Interviewer: The target is the bacterial protein GlcG: MRAITLDEAVKIINETFAEAKRRNAYPLTAVLLDAGGRMKCAMKQDGASLLRFEVSYGKAYAALAMGRESRQVLQKAKDKPLFMQSFMELADGPMFLEGGGQLIRDNEGEVIGAIATTGDTNEVDDLCAIAGIRASGFKTDHDFSEADMRRLNIKRGKPIEDPEKAGKTHLKTV

The starting design is a 78-residue minibinder: SSFHNFEAVEKQFKKFMKVAKSIDDKDDMEILIFMAKVFNSYLKTQVGGFFKEDEKKRIKKYYEDLMKAMKEKLKELQ

The predicted pose of the binder on its target:
Amino acid sequence: MRAITLDEAVKIINETFAEAKRRNAYPLTAVLLDAGGRMKCAMKQDGASLLRFEVSYGKAYAALAMGRESRQVLQKAKDKPLFMQSFMELADGPMFLEGGGQLIRDNEGEVIGAIATTGDTNEVDDLCAIAGIRASGFKTDHDFSEADMRRLNIKRGKPIEDPEKAGKTHLKTV
Amino acid sequence: SSFHNFEAVEKQFKKFMKVAKSIDDKDDMEILIFMAKVFNSYLKTQVGGFFKEDEKKRIKKYYEDLMKAMKEKLKELQ
């Protein structure tokens, strides 16, 4: 697993926040971990609460530790709670079982880190992180063919519901 | 933290092996394999600073033995 650079991490978070601003989302906190599960960069938008750092860290670590989106880690916990208990006892970091954590992959599909955001709905958190990764020249679990997903053992899960496509946004402006 | 201590690293690999022996599902085994890779990646960043050469060699062997055992069992699972 190659090391993500600080410049790469800062760019991903900045593009994540740009997407959040475009969506008029609530203020986000972002935490980005390297491939070894250690913090590389953390930033928060103005108005995001301090507690959201620990939540974002736990989402990103959950995604990285299990090798899938944190919303799918939550689903695994619902499906096999005894397995998840054993898995969490092995973890060398906090795990927060909610959507908003995304793997950062290179063009070959290798995981080079994870980012998580917290501040809005889990779906908006995920969509902002995905947009930030893509805008920075990296790949997500959603950016590979079915053949490559099988080869890479990528679990995509159900589509993420996008509030913009459903016409659901926070406080409309005229 | 605790993984600066070689005995803690040995204990952690033994925990991985114990969990691996209890897994009967392909997806659960693939998850554990990936978690072991993340743990080994973390140890590689620490080994130069905290562990002697003989300890580094033992860590490498623990990891190789664990990966071999998990991959062999994965072939048996559907």

Where do they meet?

Designer: The binder's first two helices cover a hydrophobic patch formed by the target's M66, F83, F87 and L90. Target residues R68, K76, K80 and K155 make one edge positively charged, while R38 and D92 lie toward the other end. Every structure and every effect on binding described here comes from computation, not measurement.

Interviewer: What does the first trial, D25→S + E30→D, do?

Designer: Predicted binding is unchanged, so the starting design remains the template. Loop residue 25 only grazes the target's K80 either way, and in helix 2 the shorter D30 keeps the hydrogen bond to target N153.

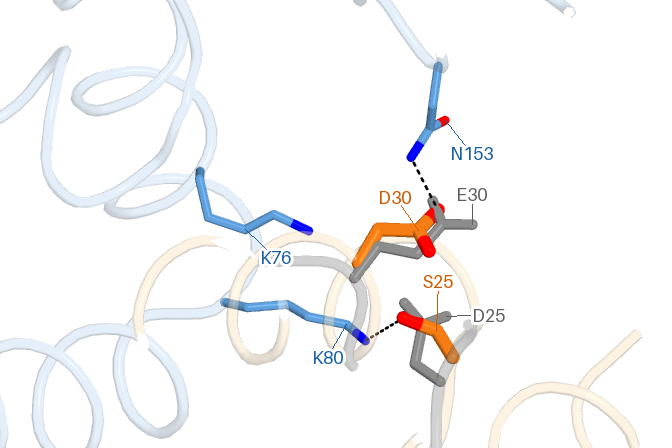
D25→S + E30→D near target K76, K80 and N153, with old side chains gray, new ones orange and target residues blue. Here and below, any dashes link polar atoms that lie close in one sampled model; the text counts only contacts that most of the models share.

Interviewer: And Q12→M + I31→T?

Designer: The calculation disfavors the pair. In helix 1, methionine touches target L90 but loses glutamine's hydrogen bond to its backbone. In helix 2, threonine hydrogen-bonds to target R68 but gives up isoleucine's packing against K76 and F83. Either loss could be responsible.

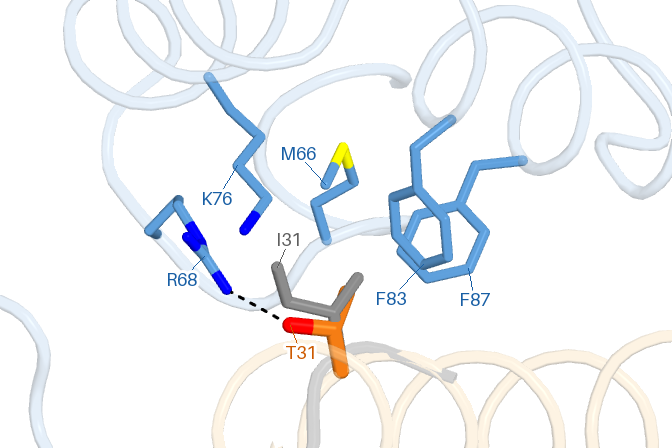
I31→T beside target M66, R68, K76, F83 and F87.

Interviewer: What about F16→Y + E30→A?

Designer: That is predicted to be neutral. In helix 1, tyrosine rests on target L90 as phenylalanine does. Alanine cannot hydrogen-bond to target N153, which suggests that bond is dispensable.

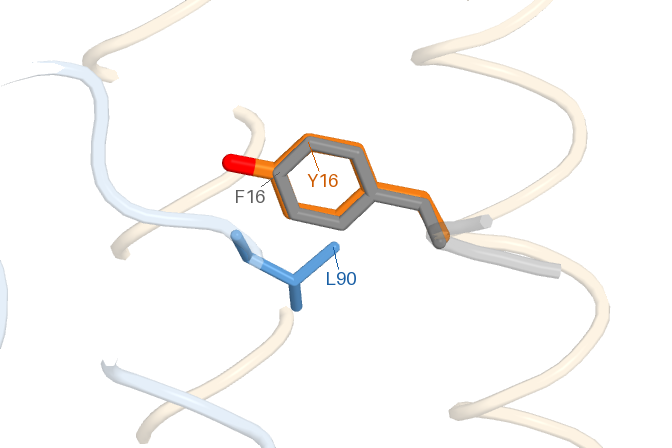
F16→Y beside target L90.

Interviewer: How does F16→I fare?

Designer: Predicted binding is improved, and this becomes the template. Isoleucine also packs against target L90, and binder Q46 gains a hydrogen bond to target D34. The smaller, branched side chain may let the helices settle differently, though the contacts offer no clear explanation.

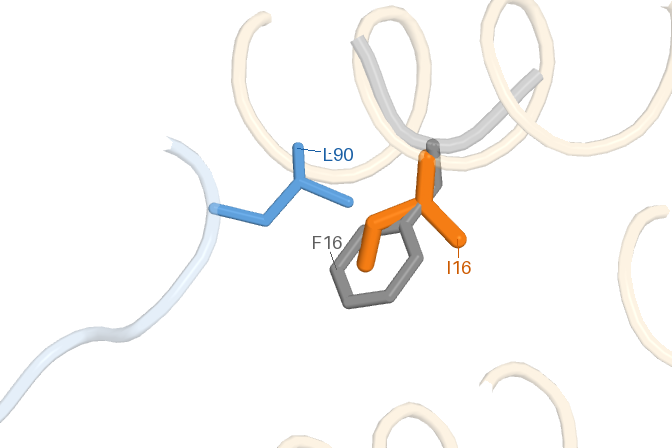
F16→I beside target L90.

Interviewer: What happens with E30→R + D54→G?

Designer: The calculation is indifferent, so the template stays. Arginine lies against target N153 without the hydrogen bond, and position 54, in helix 3, has no lasting contact with the target before or after.

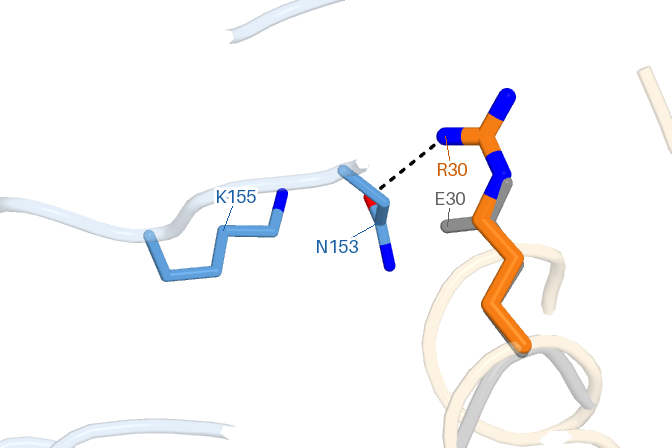
E30→R near target N153 and K155.

Interviewer: And V19→F + M35→Y?

Designer: The pair is predicted to be beneficial and is carried forward. In helix 1, valine reaches only target L90, whereas phenylalanine also covers F83, S86 and F87. In helix 2, tyrosine keeps methionine's contacts with target F87 and L90 and adds A65 and A91. Binder Q46 loses its hydrogen bond, but fuller coverage of the hydrophobic patch probably outweighs that. Neither ring can take sole credit.

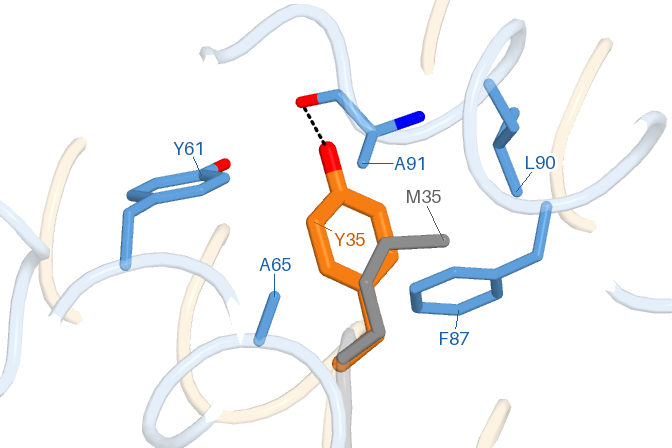
M35→Y among target Y61, A65, F87, L90 and A91.

Interviewer: What comes of F34→H + Y42→R?

Designer: The calculation favors these helix 2 changes, and both join the template. Histidine retains phenylalanine's packing on target G67 and V111, adds M66, and hydrogen-bonds to the backbone of L64. Arginine, like tyrosine, lies against target G36 and R38, but also forms a salt bridge with D92. The new polar interactions plausibly outweigh having a positive charge near R38, though their shares cannot be separated.

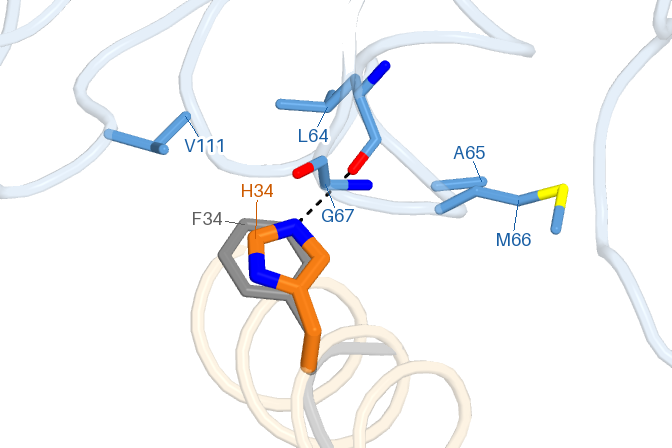
F34→H beside target L64, A65, M66, G67 and V111.

Interviewer: What about F19→I + Y35→M?

Designer: Predicted binding is greatly reduced. Isoleucine touches only target L90, losing F83, S86 and F87, and methionine no longer reaches A65. Binder I23 picks up F83, but that apparently cannot make up for removing both rings from the patch.

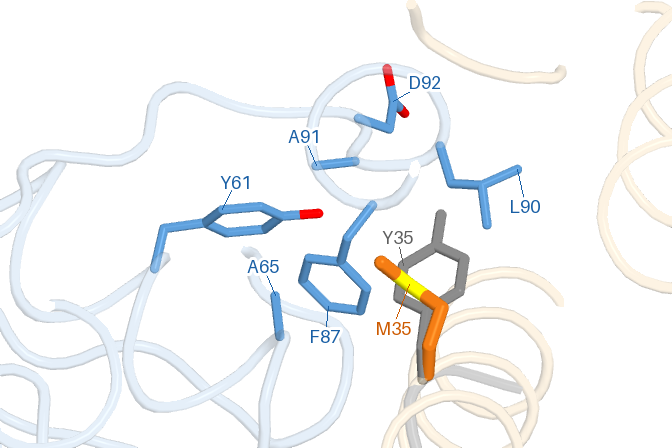
Y35→M among target Y61, A65, F87, L90, A91 and D92.

Interviewer: And D28→N + L32→V, in helix 2?

Designer: The predicted effect is neutral, leaving the template as it is. Asparagine trades aspartate's salt bridges with target K76 and K80 for a hydrogen bond to K76, while still touching F83. Valine also packs on F83, where leucine only brushes L90, so gains and losses may balance.

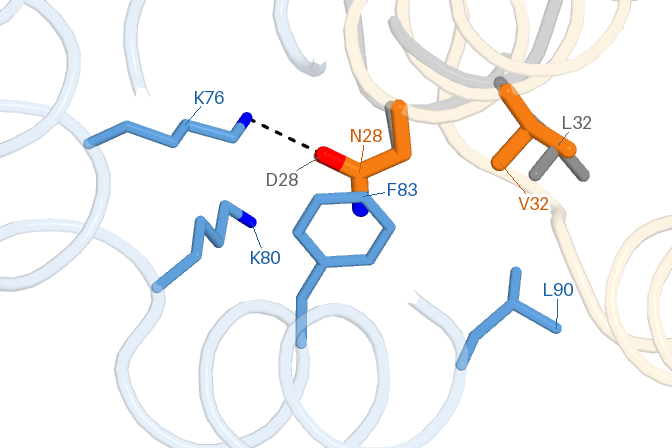
D28→N + L32→V near target K76, K80, F83 and L90.

Interviewer: How does F3→N + D28→W fare?

Designer: It is predicted to be deleterious. The binder's N-terminal loop loses its contact with target D92. Tryptophan spreads over target M66, K76, F83, M84 and F87, but the lysine salt bridges go, and binder I31 loses F83. The bulky ring may crowd its neighbor, although the change at position 3 could also be to blame.

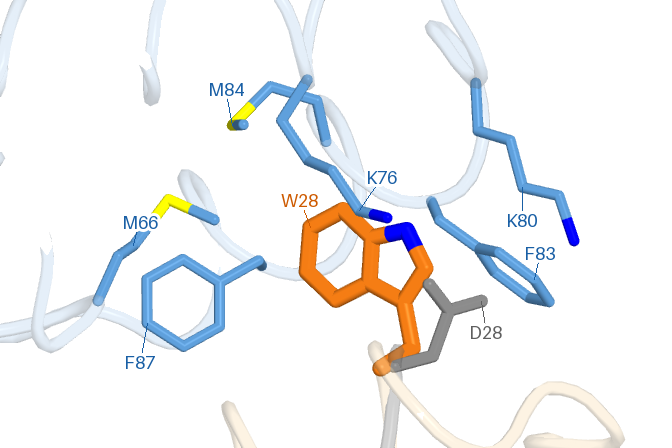
D28→W among target M66, K76, K80, F83, M84 and F87.

Interviewer: What does D28→E + F39→W do?

Designer: Predicted binding is reduced. The longer glutamate keeps the salt bridge to target K80 but not K76, and binder D25 loses its own bridge to K80. In helix 2, tryptophan presses on target D92, which F39 scarcely reaches, while binder F3 loses that contact. These losses may outweigh new hydrogen bonds from binder Y35 and R42.

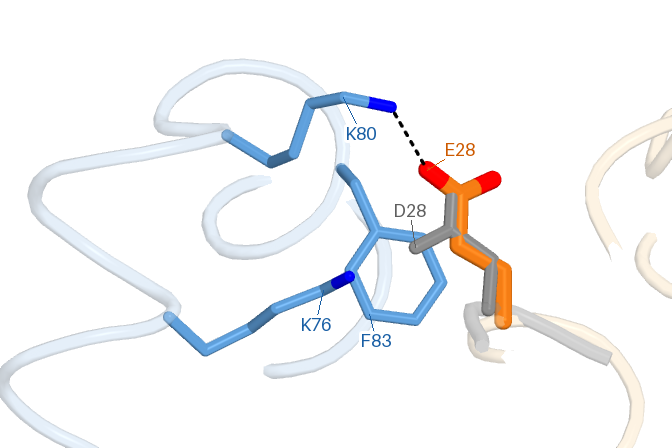
D28→E beside target K76, K80 and F83.

Interviewer: And I16→F + S41→F?

Designer: The calculation shows no real preference, so the template stands. Position 16 still packs on target L90. In helix 2, F41 extends serine's contact with target A35 to M1, R2, A3 and G36, and binder Y35 gains hydrogen bonds. Undoing the favored I16 might cancel a gain there, but the trial cannot establish that.

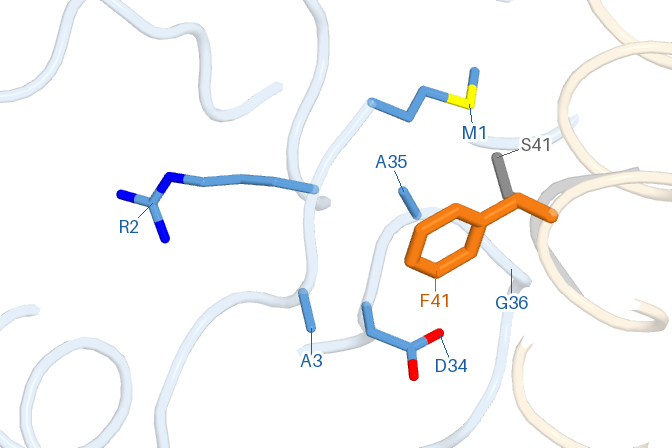
S41→F near target M1, R2, A3, D34, A35 and G36.

Interviewer: What about F19→L + I23→V?

Designer: Predicted binding is about the same, and neither is kept. Leucine holds on to target S86 alone, while loop residue 23 skims F83 either way. Binder L32 now reaches target F87, perhaps compensating. So the ring at 19 seems replaceable, hinting that Y35 matters in the earlier large drop, though leucine and isoleucine need not behave alike.

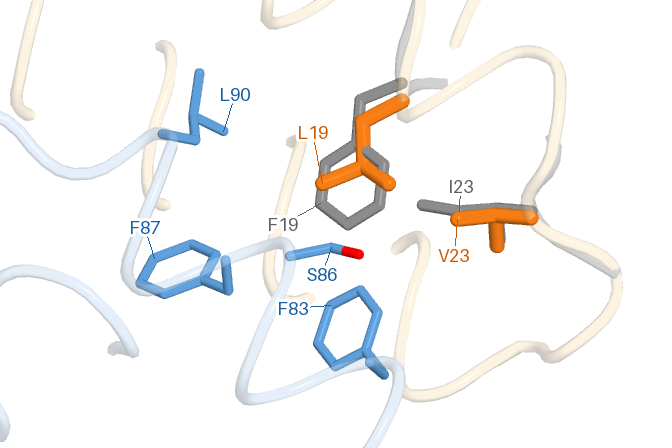
F19→L + I23→V near target F83, S86, F87 and L90.

Interviewer: And E30→R by itself?

Designer: It is predicted to be neutral. Packing against target N153 replaces the hydrogen bond, and even reversing the charge near K155 has no evident cost.

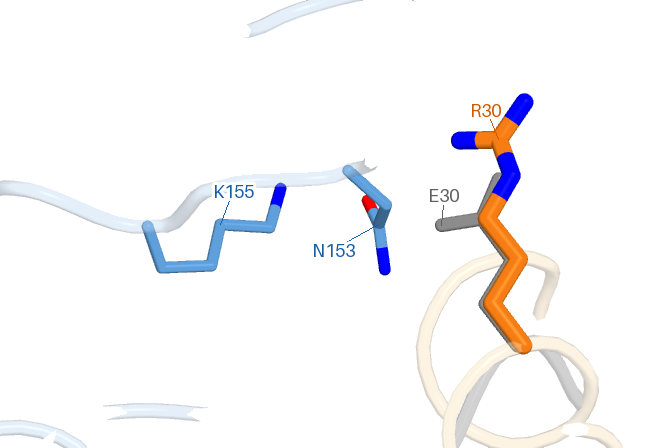
E30→R beside target N153 and K155.

Interviewer: What happens with I23→V + E30→D?

Designer: Again, predicted binding is unchanged. Valine loses a marginal contact with target F83, and aspartate preserves the hydrogen bond to N153. Both positions look peripheral.

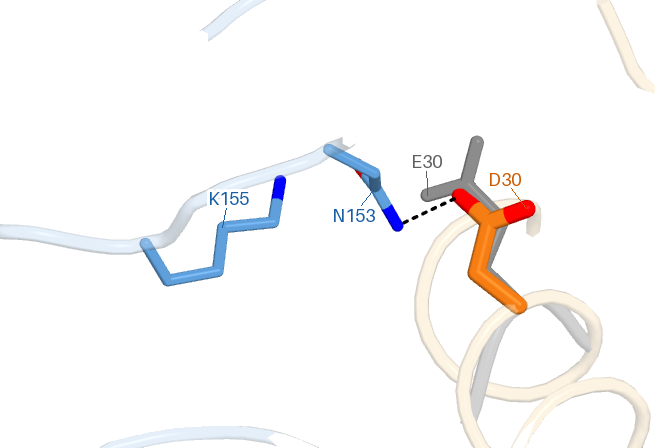
E30→D beside target N153 and K155.

Interviewer: Which design comes out best overall?

Designer: The template carrying F16→I + V19→F + F34→H + M35→Y + Y42→R. Its predicted binding is far better than the starting design's, and its interface is modelled with confidence.

Its sequence is: SSFHNFEAVEKQFKKIMKFAKSIDDKDDMEILIHYAKVFNSRLKTQVGGFFKEDEKKRIKKYYEDLMKAMKEKLKELQ

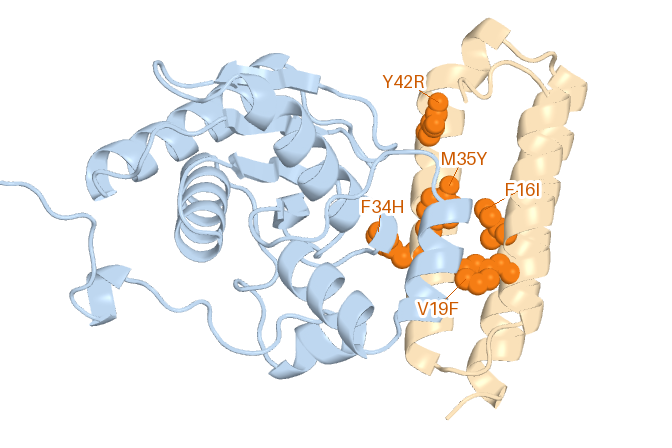
The whole final complex, with the target pale blue, the binder pale orange and side chains that differ from the start as orange spheres.

Interviewer: So what does this target want from a binder?

Designer: The predictions favor a well-covered hydrophobic patch with matched polar groups around it. Binder I31, Y35 and F19 cover the target's M66, F83, F87 and L90, and isoleucine is preferred to phenylalanine or tyrosine at 16. Around them, binder Q12 and H34 hydrogen-bond to the target backbone, R42 pairs with target D92, and binder D27 and D28 face the positive edge, although asparagine at 28 is tolerated alongside V32. Binder position 30 accepts varied side chains.

The calculation disfavors removing both rings at 19 and 35, replacing Q12 and I31 with methionine and threonine, and the pairs that enlarge residue 28 while costing binder F3 its contact. Those warnings apply to combinations, since the individual changes are not isolated.